The starting design is a 76-residue minibinder that lays two helices against a largely helical face of its target, a DUF222 domain-containing protein from Mycobacteriaceae.

Target sequence: MSSDLSIPIPKSTAHQALTCIDALIEEYRRQRPAGGSRTVGDLLEFREAIAQSMRASRDRTARMGAFTLSRISERLTACAQAEVGPAELQAAMWRTAGRLHRWVAEGTAPPPATRPSSSRAPGLR

Starting binder: SIRRLISIVSTLIRLNRREHARLVDEFERLVEEQEREGSSEEGTRRIRETNEEILRVFNIIQRLRRIRRRLRRLLQ

Co-folded model of the target and the binder:
Amino acid sequence: MSSDLSIPIPKSTAHQALTCIDALIEEYRRQRPAGGSRTVGDLLEFREAIAQSMRASRDRTARMGAFTLSRISERLTACAQAEVGPAELQAAMWRTAGRLHRWVAEGTAPPPATRPSSSRAPGLR
Amino acid sequence: SIRRLISIVSTLIRLNRREHARLVDEFERLVEEQEREGSSEEGTRRIRETNEEILRVFNIIQRLRRIRRRLRRLLQ
């Protein structure tokens, strides 16, 4: 809950997440599964966080907290596991969760330093 | 010393980040495989298990980052 490390993600990825979240909210309202109102509350919070990040951005990236992105990915994975919505939505949730995991990993990486790892001759031991 | 502790924590962060990246690669591979071959009980289970490990390692990294931040404050 302290500071959440802000990382850039592509707006296209943020839009994919937003689209999944909107579709999930609709599915939960239509199906009314047990425990769904708590999940809808979480989804609405994620939706607002994404929308706000996209509105604040001046370029092709949106900045979001790494912990927030991980929570979104966890929620999408859980919903896909629970088979919420049609198969196409489930597949989109799996893909989007993976993309969010990818950007969290890359966005929390230290900047690359000069290194000889791509050179084979001096690294052969 | 505090500087030595920061160095140790930084090494642990780097190692866990490598594991995190490897798990994300696996997650993406499994999702791509599911898209090509269709859903299966085994495929979904492997994706779920990989996701759980990603989250576990990510939480470890975040805890280590908090520890390092606190150690850095003690040097100031």

The binder's first helix runs from the target's loop at Pro110, past Arg102 and His101, to Trp94 and Arg95. Its second helix returns along target Gln81, Thr77 and Glu74 to Phe67. All structures and changes in binding described here are predictions, not measurements. Each round makes its swaps in the template, the best design so far.

## Round 1

Problem: Ala21Val and Phe27Ala alter the binder's first helix. Ala21 has no steady contact, while Phe27 rests on target Ala97, Gly98 and His101. How does the variant fare?

Solution: It comes out far behind in the prediction, with no reliable placement on the target. Alanine probably leaves a gap where the ring covered two small target residues, though the swaps are not separated.

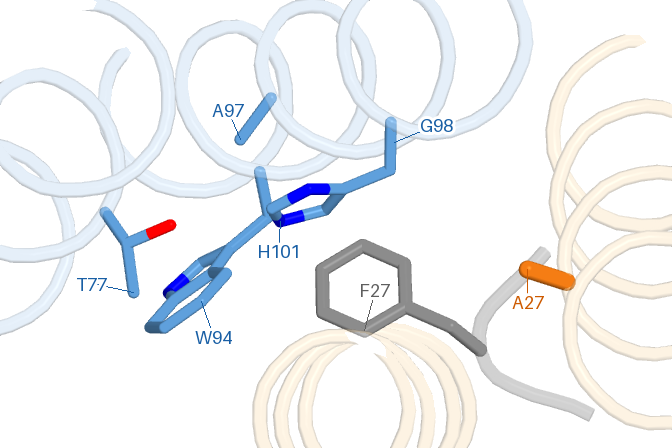
Phe27Ala beside target Ala97, Gly98 and His101, with the old side chain gray, the new one orange and target residues blue. In every panel, a dashed line is a polar contact in that particular model; the description keeps to bonds found in a majority of the models.

## Round 2

Problem: The swaps are Leu12Glu, Arg17His and Thr44Asn. Leu12 has no steady partner, Arg17 lies along target residues 108 to 110 and hydrogen-bonds to the Thr108 backbone, and Thr44 touches target Trp94. What happens?

Solution: The calculation strongly favors the variant, which becomes the template. His17 hydrogen-bonds to the target's Ala105 backbone and rests on Ala109 and Pro110. The Asn44 backbone bonds to target Gln81, binder Arg14 gains contact with Pro110, and Glu12 stays unengaged. A compact ring may suit the start of the target's loop, but no single swap can be credited.

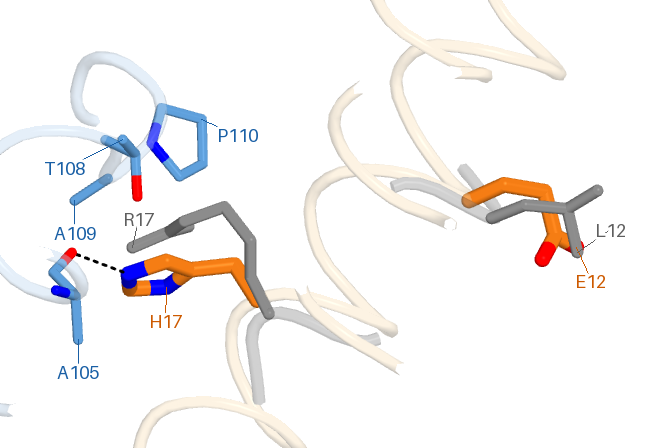
Arg17His and Leu12Glu, with target Ala105, Thr108, Ala109 and Pro110.

## Round 3

Problem: Binder Arg14 touches target Pro110 and Ala113 and bonds to the Pro111 backbone. Asp25 forms a salt bridge with target Arg102, and Leu55 leans on target Glu74. What do Arg14Tyr, Asp25Arg and Leu55Ile do?

Solution: The prediction is about level, so the template stays. Tyr14 finds target Pro116, Arg25 only grazes Arg102, and Ile55 keeps the Glu74 contact. The lost interactions appear dispensable, unless the new ones compensate.

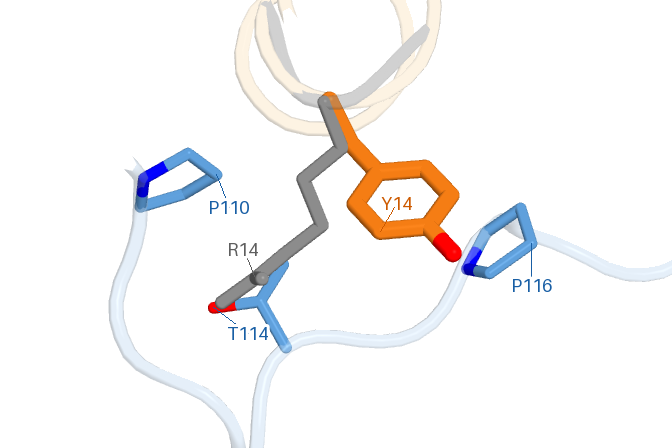
Arg14Tyr near target Pro110, Thr114 and Pro116, with the old binder overlaid on the new pose.

## Round 4

Problem: Binder Glu28 pairs with target Arg102, Asn51 touches target Thr77 and hydrogen-bonds to His101, and Ile54 sits against that same histidine. How do Glu28Arg, Asn51Asp and Ile54Gln fare?

Solution: They are heavily disfavored by the calculation, and no convincing complex forms. Placing one positive charge opposite another probably hurts, as may the more polar surroundings of His101.

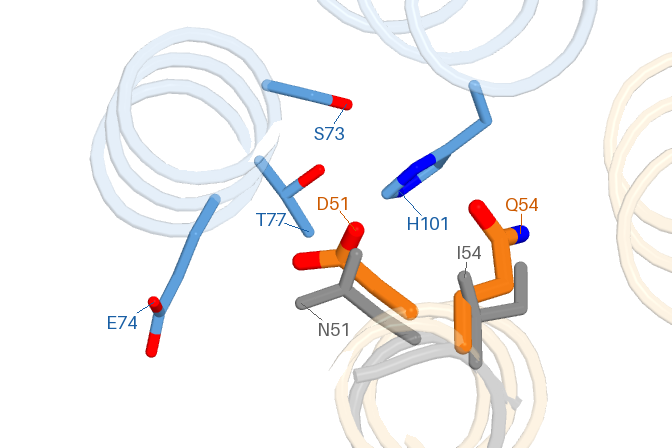
Asn51Asp and Ile54Gln on the template's pose, near target Thr77 and His101.

## Round 5

Problem: Arg14Tyr, Phe27Ser and Asn51Asp replace residues that contact, respectively, the target's proline-rich loop, its Ala97 and Gly98 patch, and its Thr77 and His101. What follows?

Solution: The variant falls far behind in the prediction and lacks a trustworthy pose. Since round 3 tolerates Arg14Tyr, the likelier causes are the missing ring and a partly buried charge at 51.

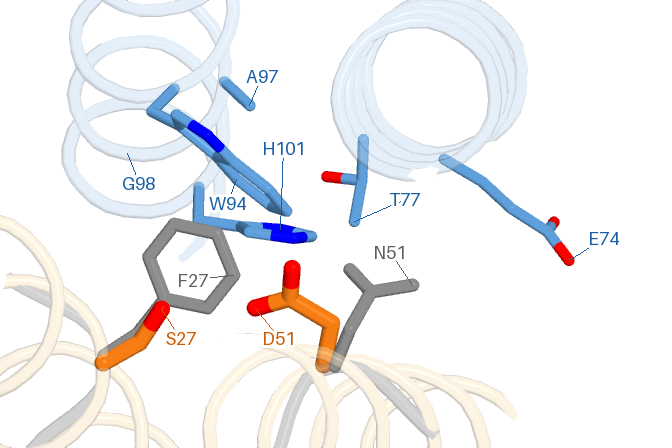
Phe27Ser and Asn51Asp on the template's pose, with target Thr77, Ala97, Gly98 and His101.

## Round 6

Problem: Binder His17 bonds to the target's Ala105 backbone, Glu35 pairs with target Arg95, and Leu55 touches target Glu74. What comes of His17Pro, Glu35Lys and Leu55Ala?

Solution: The calculation strongly disfavors them and cannot place the binder with confidence. Each is a plausible cause: proline disrupts a helix, lysine repels arginine, and alanine offers less packing surface.

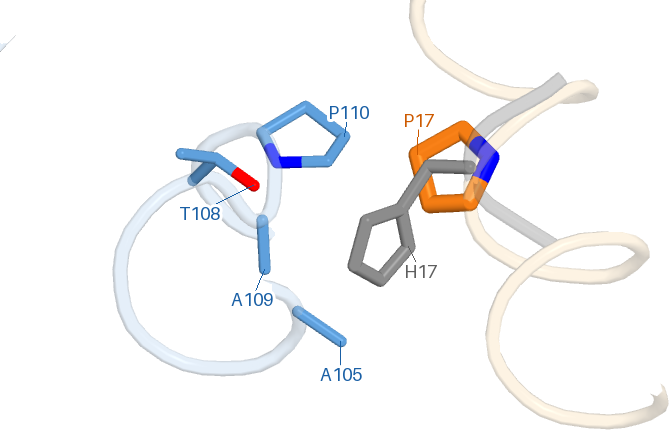
His17Pro on the template's pose, beside target Ala105, Ala109 and Pro110.

## Round 7

Problem: The swaps are Val31Trp, Asn44Ser and Arg65Lys. Val31 nestles against target Trp94 and Arg95, Asn44 bonds through its backbone to target Gln81, and Arg65 brushes target Leu5 and Thr108. Where does the variant land?

Solution: It lands far behind in the prediction, with its position uncertain. Tryptophan may be too bulky for the space valine fills, although the two milder swaps could contribute.

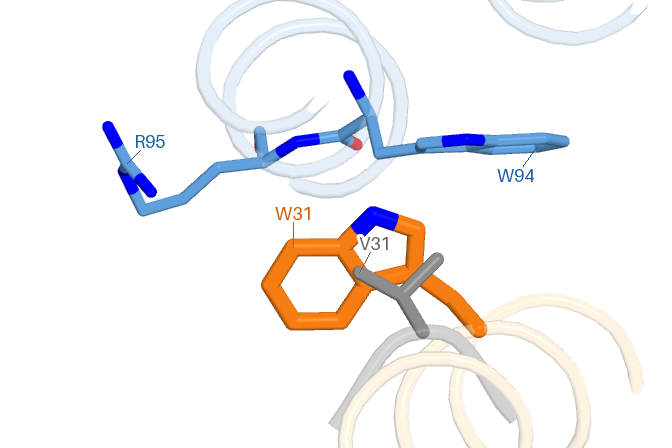
Val31Trp beside target Trp94 and Arg95.

## Round 8

Problem: Ser39, in the loop between the binder's helices, has no steady contact, and Arg48 lies against target Gln81. What is the effect of Ser39Lys with Arg48Phe?

Solution: The pair comes out ahead in the prediction, and both swaps enter the template. Lys39 makes a salt bridge with target Glu83 and a hydrogen bond to Gln90, while Phe48 retains the Gln81 contact. Lysine's reach and charge offer a plausible explanation, but neither swap is tested alone.

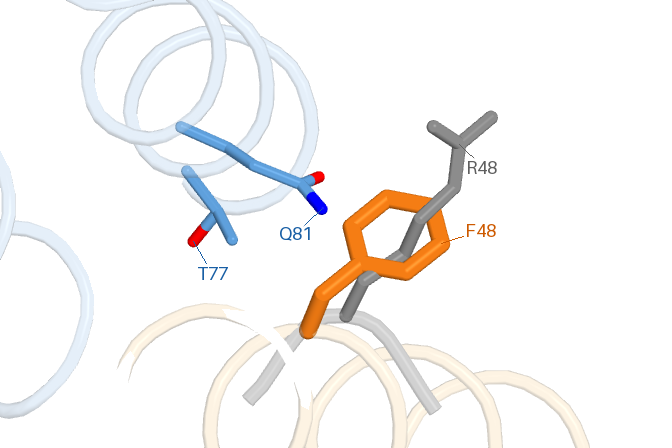
Arg48Phe beside target Thr77 and Gln81.

## Round 9

Problem: Glu28Ser changes a salt-bridge partner of target Arg102, Ile54Leu a neighbor of target His101, and Arg65Lys a residue skimming target Leu5 and Thr108. How do they compare with the template?

Solution: They are disfavored by the calculation. Ser28 makes only glancing contact with target Gly98, Leu54 still meets His101, and Lys65 bonds to the Thr108 backbone. Losing the salt bridge probably outweighs that new bond.

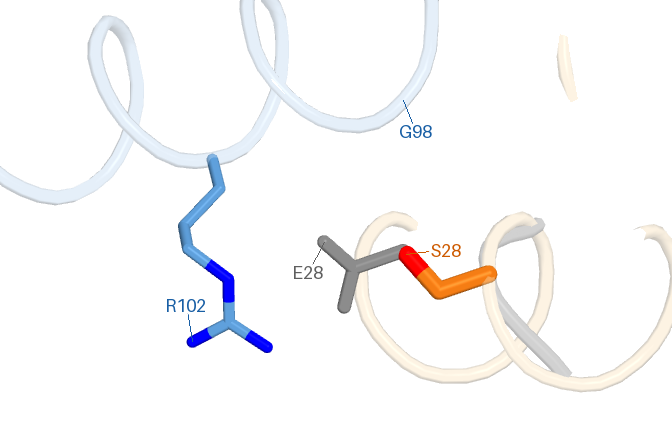
Glu28Ser with target Gly98 and Arg102.

## Round 10

Problem: Binder Val24 sits on target His101 and Arg102, and Val31 on target Trp94 and Arg95. Asn44 now only skirts target Gln81, Glu83 and Trp94. What do Val24Met, Val31Thr and Asn44Pro yield?

Solution: The prediction puts them far behind, without a dependable binding arrangement. A longer chain at 24 or a hydroxyl at 31 may spoil close packing, and proline may distort the second helix.

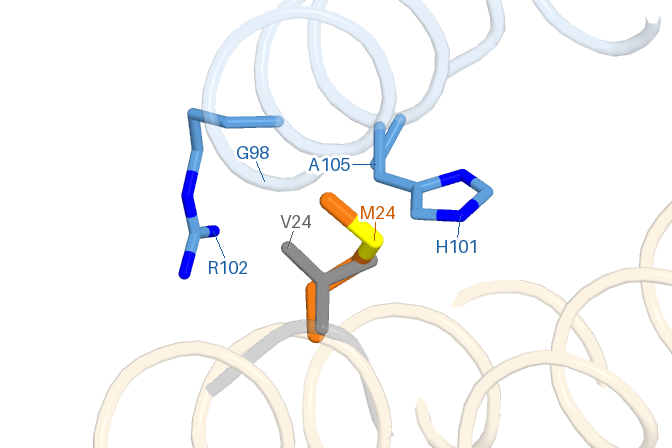
Val24Met on the template's pose, near target His101 and Arg102.

## Round 11

Problem: The swaps are Arg14Tyr, His17Arg and Arg73Ala. Arg14 and His17 both contact the target's loop around Pro110, while binder Arg73 has no steady partner. What is the result?

Solution: The variant is strongly disfavored by the calculation. Arg17 regains its bond to the target's Thr108 backbone, but Tyr14 and Ala73 hold nothing steadily. Binder Glu28 loses its packing against Arg102, and Lys39 its bond to Gln90. Together with rounds 2 and 3, this suggests that histidine suits position 17 better than arginine.

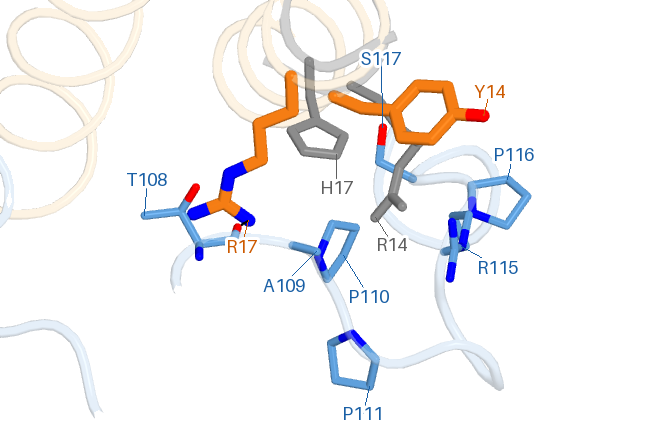
His17Arg and Arg14Tyr, with target Thr108, Pro110 and Pro111.

## Round 12

Problem: Binder Gln34 grazes target Trp94, Glu35 pairs with target Arg95, and Phe58 covers target Ala66, Phe67, Ser70 and Val104. How do Gln34Asn, Glu35Gln and Phe58Thr fare?

Solution: They come out far behind in the prediction. Asn34 settles on Trp94, Gln35 trades the salt bridge for contact with target Ala91, and Thr58 reaches only Phe67. Binder Arg65 gains target Leu5, but Glu28 and Gln62 lose packing against Arg102 and Phe67. The uncovered hydrophobic patch and the lost charge pair are both likely costs.

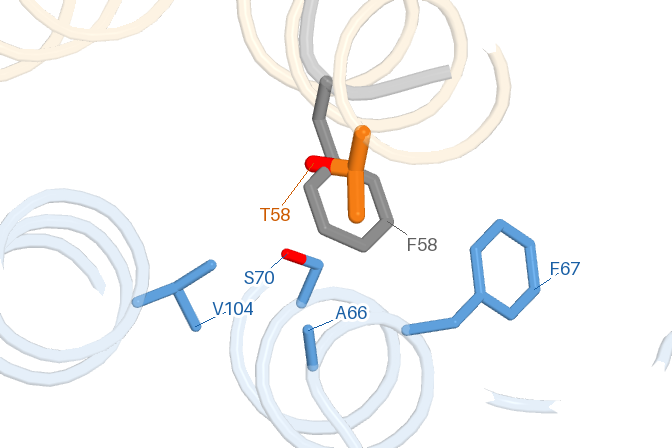
Phe58Thr with target Ala66, Phe67, Ser70 and Val104.

## Round 13

Problem: Binder Val24 and Ile54 both touch target His101, and Asn44 lies at the edge of target Gln81, Glu83 and Trp94. What follows from Val24Glu, Asn44Trp and Ile54Asn?

Solution: The calculation heavily disfavors the set and finds no credible pose. Polar replacements probably strip His101 of its nonpolar packing, and tryptophan may add crowding.

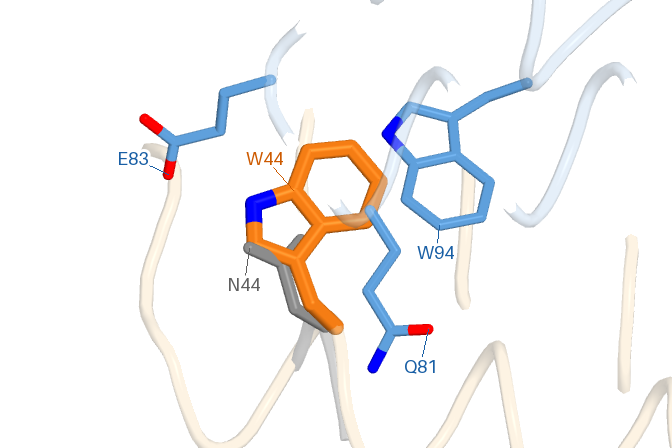
Asn44Trp on the template's pose, with target Gln81, Glu83 and Trp94.

## Round 14

Problem: Binder His17 rests on target Ala109 and Pro110, and His20 on target Ala105. What happens with His17Asn and His20Tyr?

Solution: The pair finishes far behind in the prediction. Asn17 bonds to the target's Thr108 backbone and touches Pro110, Tyr20 spans target Val104 and Ala105, and binder Glu28 loses packing against Arg102. These modest changes do not readily explain so large a drop.

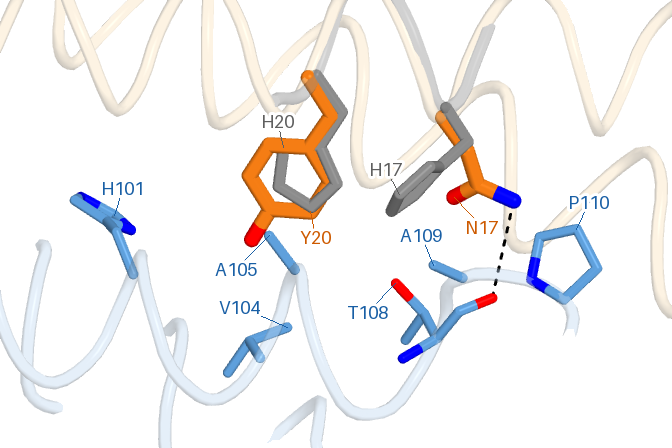
His17Asn and His20Tyr, with target Val104, Ala105, Thr108 and Pro110.

## Round 15

Problem: The swaps are Ala21Tyr, Phe48Asn and Arg69Ser. Ala21 just reaches target Arg102, Phe48 lies on target Gln81, and Arg69 brushes target Ser3. How does the variant compare?

Solution: It roughly ties in the calculation and is not carried forward. Tyr21 touches target Ala105 and hydrogen-bonds to Glu106, Asn48 touches and bonds to Gln81, and Ser69 has no steady partner. Exposed hydrogen bonds may gain little because they replace bonds to water, and position 48 seems not to require a ring.

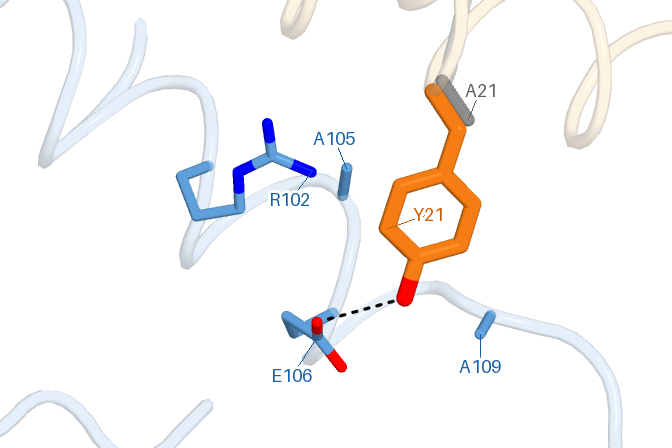
Ala21Tyr near target Arg102, Ala105 and Glu106.

## Round 16

Problem: Binder Phe27 and Ile54 meet target His101 from different helices, with Phe27 also covering Ala97 and Gly98. What do Phe27Leu and Ile54Ser do?

Solution: They are sharply disfavored by the calculation, leaving the pose unresolved. Leucine may be a poor substitute for a flat ring, and serine may be too small and polar.

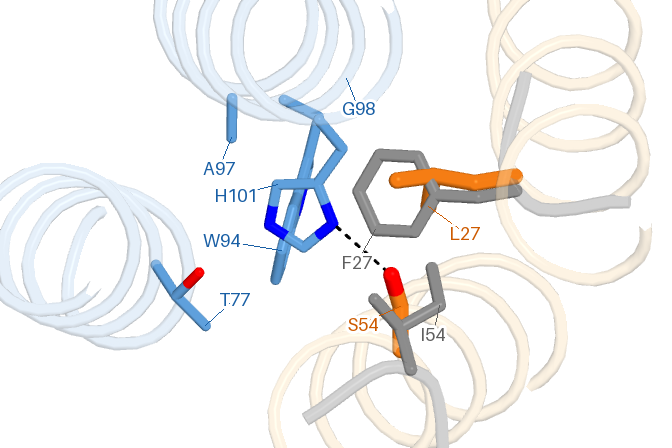
Phe27Leu and Ile54Ser, with target Ala97, Gly98 and His101.

## Round 17

Problem: Arg14Met changes a contact with the target's proline-rich loop, and Phe58Glu replaces the ring over target Ala66, Phe67, Ser70 and Val104. What is the outcome?

Solution: The prediction leaves the variant far behind. Met14 has no steady contact, and Glu58 hydrogen-bonds to target Ser70 and His101. Binder Phe27 exchanges His101 for Trp94, and Asn51 gains a bond to target Thr77. The new polar bonds probably cannot replace the ring's hydrophobic coverage, consistent with round 12.

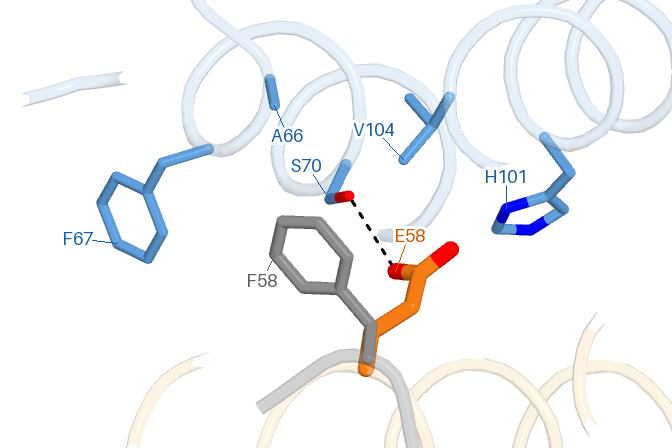
Phe58Glu with target Phe67, Ser70, His101 and Val104.

## Round 18

Problem: Binder Arg14 reaches the target's loop, Val24 sits on target His101 and Arg102, and Leu55 touches target Glu74. How do Arg14Tyr, Val24Tyr and Leu55Val fare?

Solution: The calculation strongly disfavors them, and no well-defined complex emerges. Round 3 tolerates Tyr14 and a branched isoleucine at 55, so crowding by Tyr24 is the leading suspect.

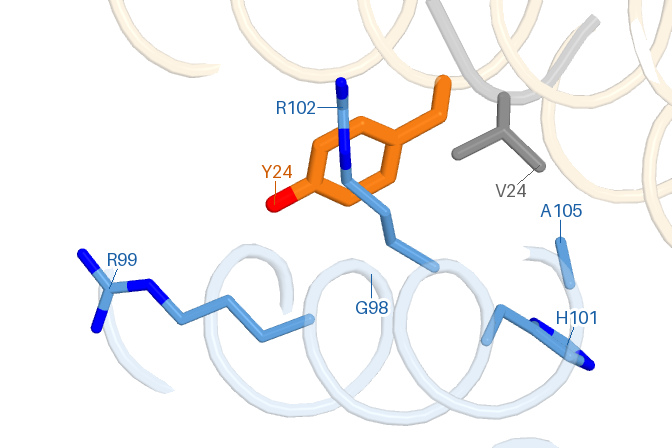
Val24Tyr near target Gly98, His101, Arg102 and Ala105.

## Round 19

Problem: Binder Lys39 engages target Glu83 and Gln90, and Ile54 presses on target His101. What results from Lys39Glu and Ile54Glu?

Solution: The variant comes out far behind in the prediction and sits differently, with Glu39 paired to target Arg58 and Glu54 bonded to target His15. Repulsion from Glu83 and a charge in a packed position probably undermine the earlier arrangement.

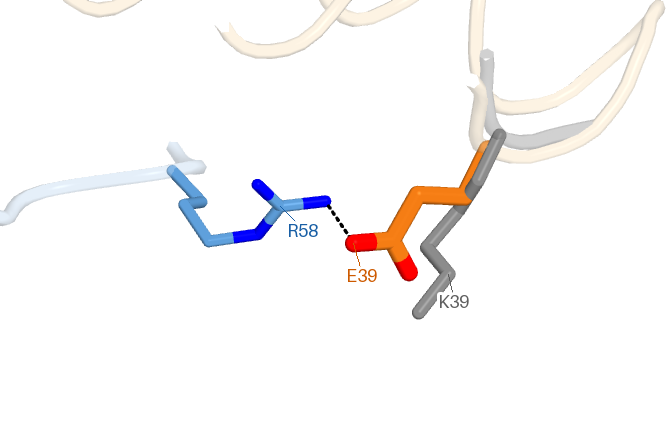
Lys39Glu near target Arg58, with the old binder overlaid on the new pose.

## The final design

The best design is the template from round 8, carrying Leu12Glu, Arg17His, Ser39Lys, Thr44Asn and Arg48Phe. It comes out far ahead of the start in the prediction, with a confidently modelled interface.

Final binder: SIRRLISIVSTEIRLNHREHARLVDEFERLVEEQEREGKSEEGNRRIFETNEEILRVFNIIQRLRRIRRRLRRLLQ

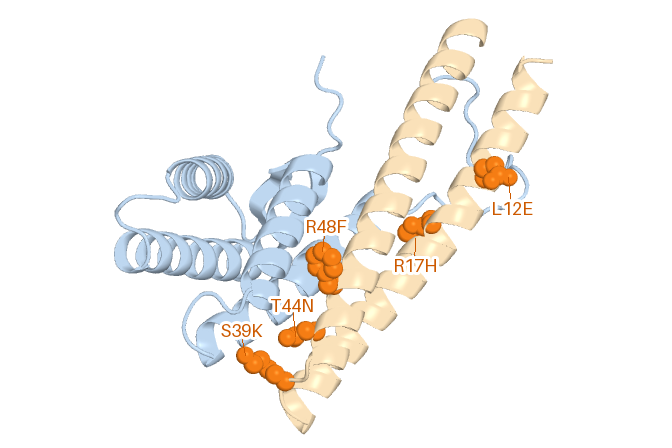
The final complex, with the target pale blue, the binder pale orange and side chains that differ from the start as orange spheres.

## What this target wants

Because the swaps come in groups, each position's preference is an inference. The predictions favor a closely fitted nonpolar center: binder Phe27 over target Ala97 and Gly98, Phe58 over the patch around target Phe67 and Val104, compact valines at 24 and 31, and an aliphatic residue at 54. Neutral Asn51 adds a hydrogen bond to target His101.

Around that center, they favor histidine at 17 against the target's loop, and complementary charges: binder Glu28 and Glu35 opposite target Arg102 and Arg95, and Lys39 opposite target Glu83. Binder positions 14, 21, 25, 48 and 55 accept some changes in at least one combination. The predictions argue against shrinking the rings at 27 and 58, enlarging the valines, making the center more polar, removing or reversing those three charges, and putting proline in either helix.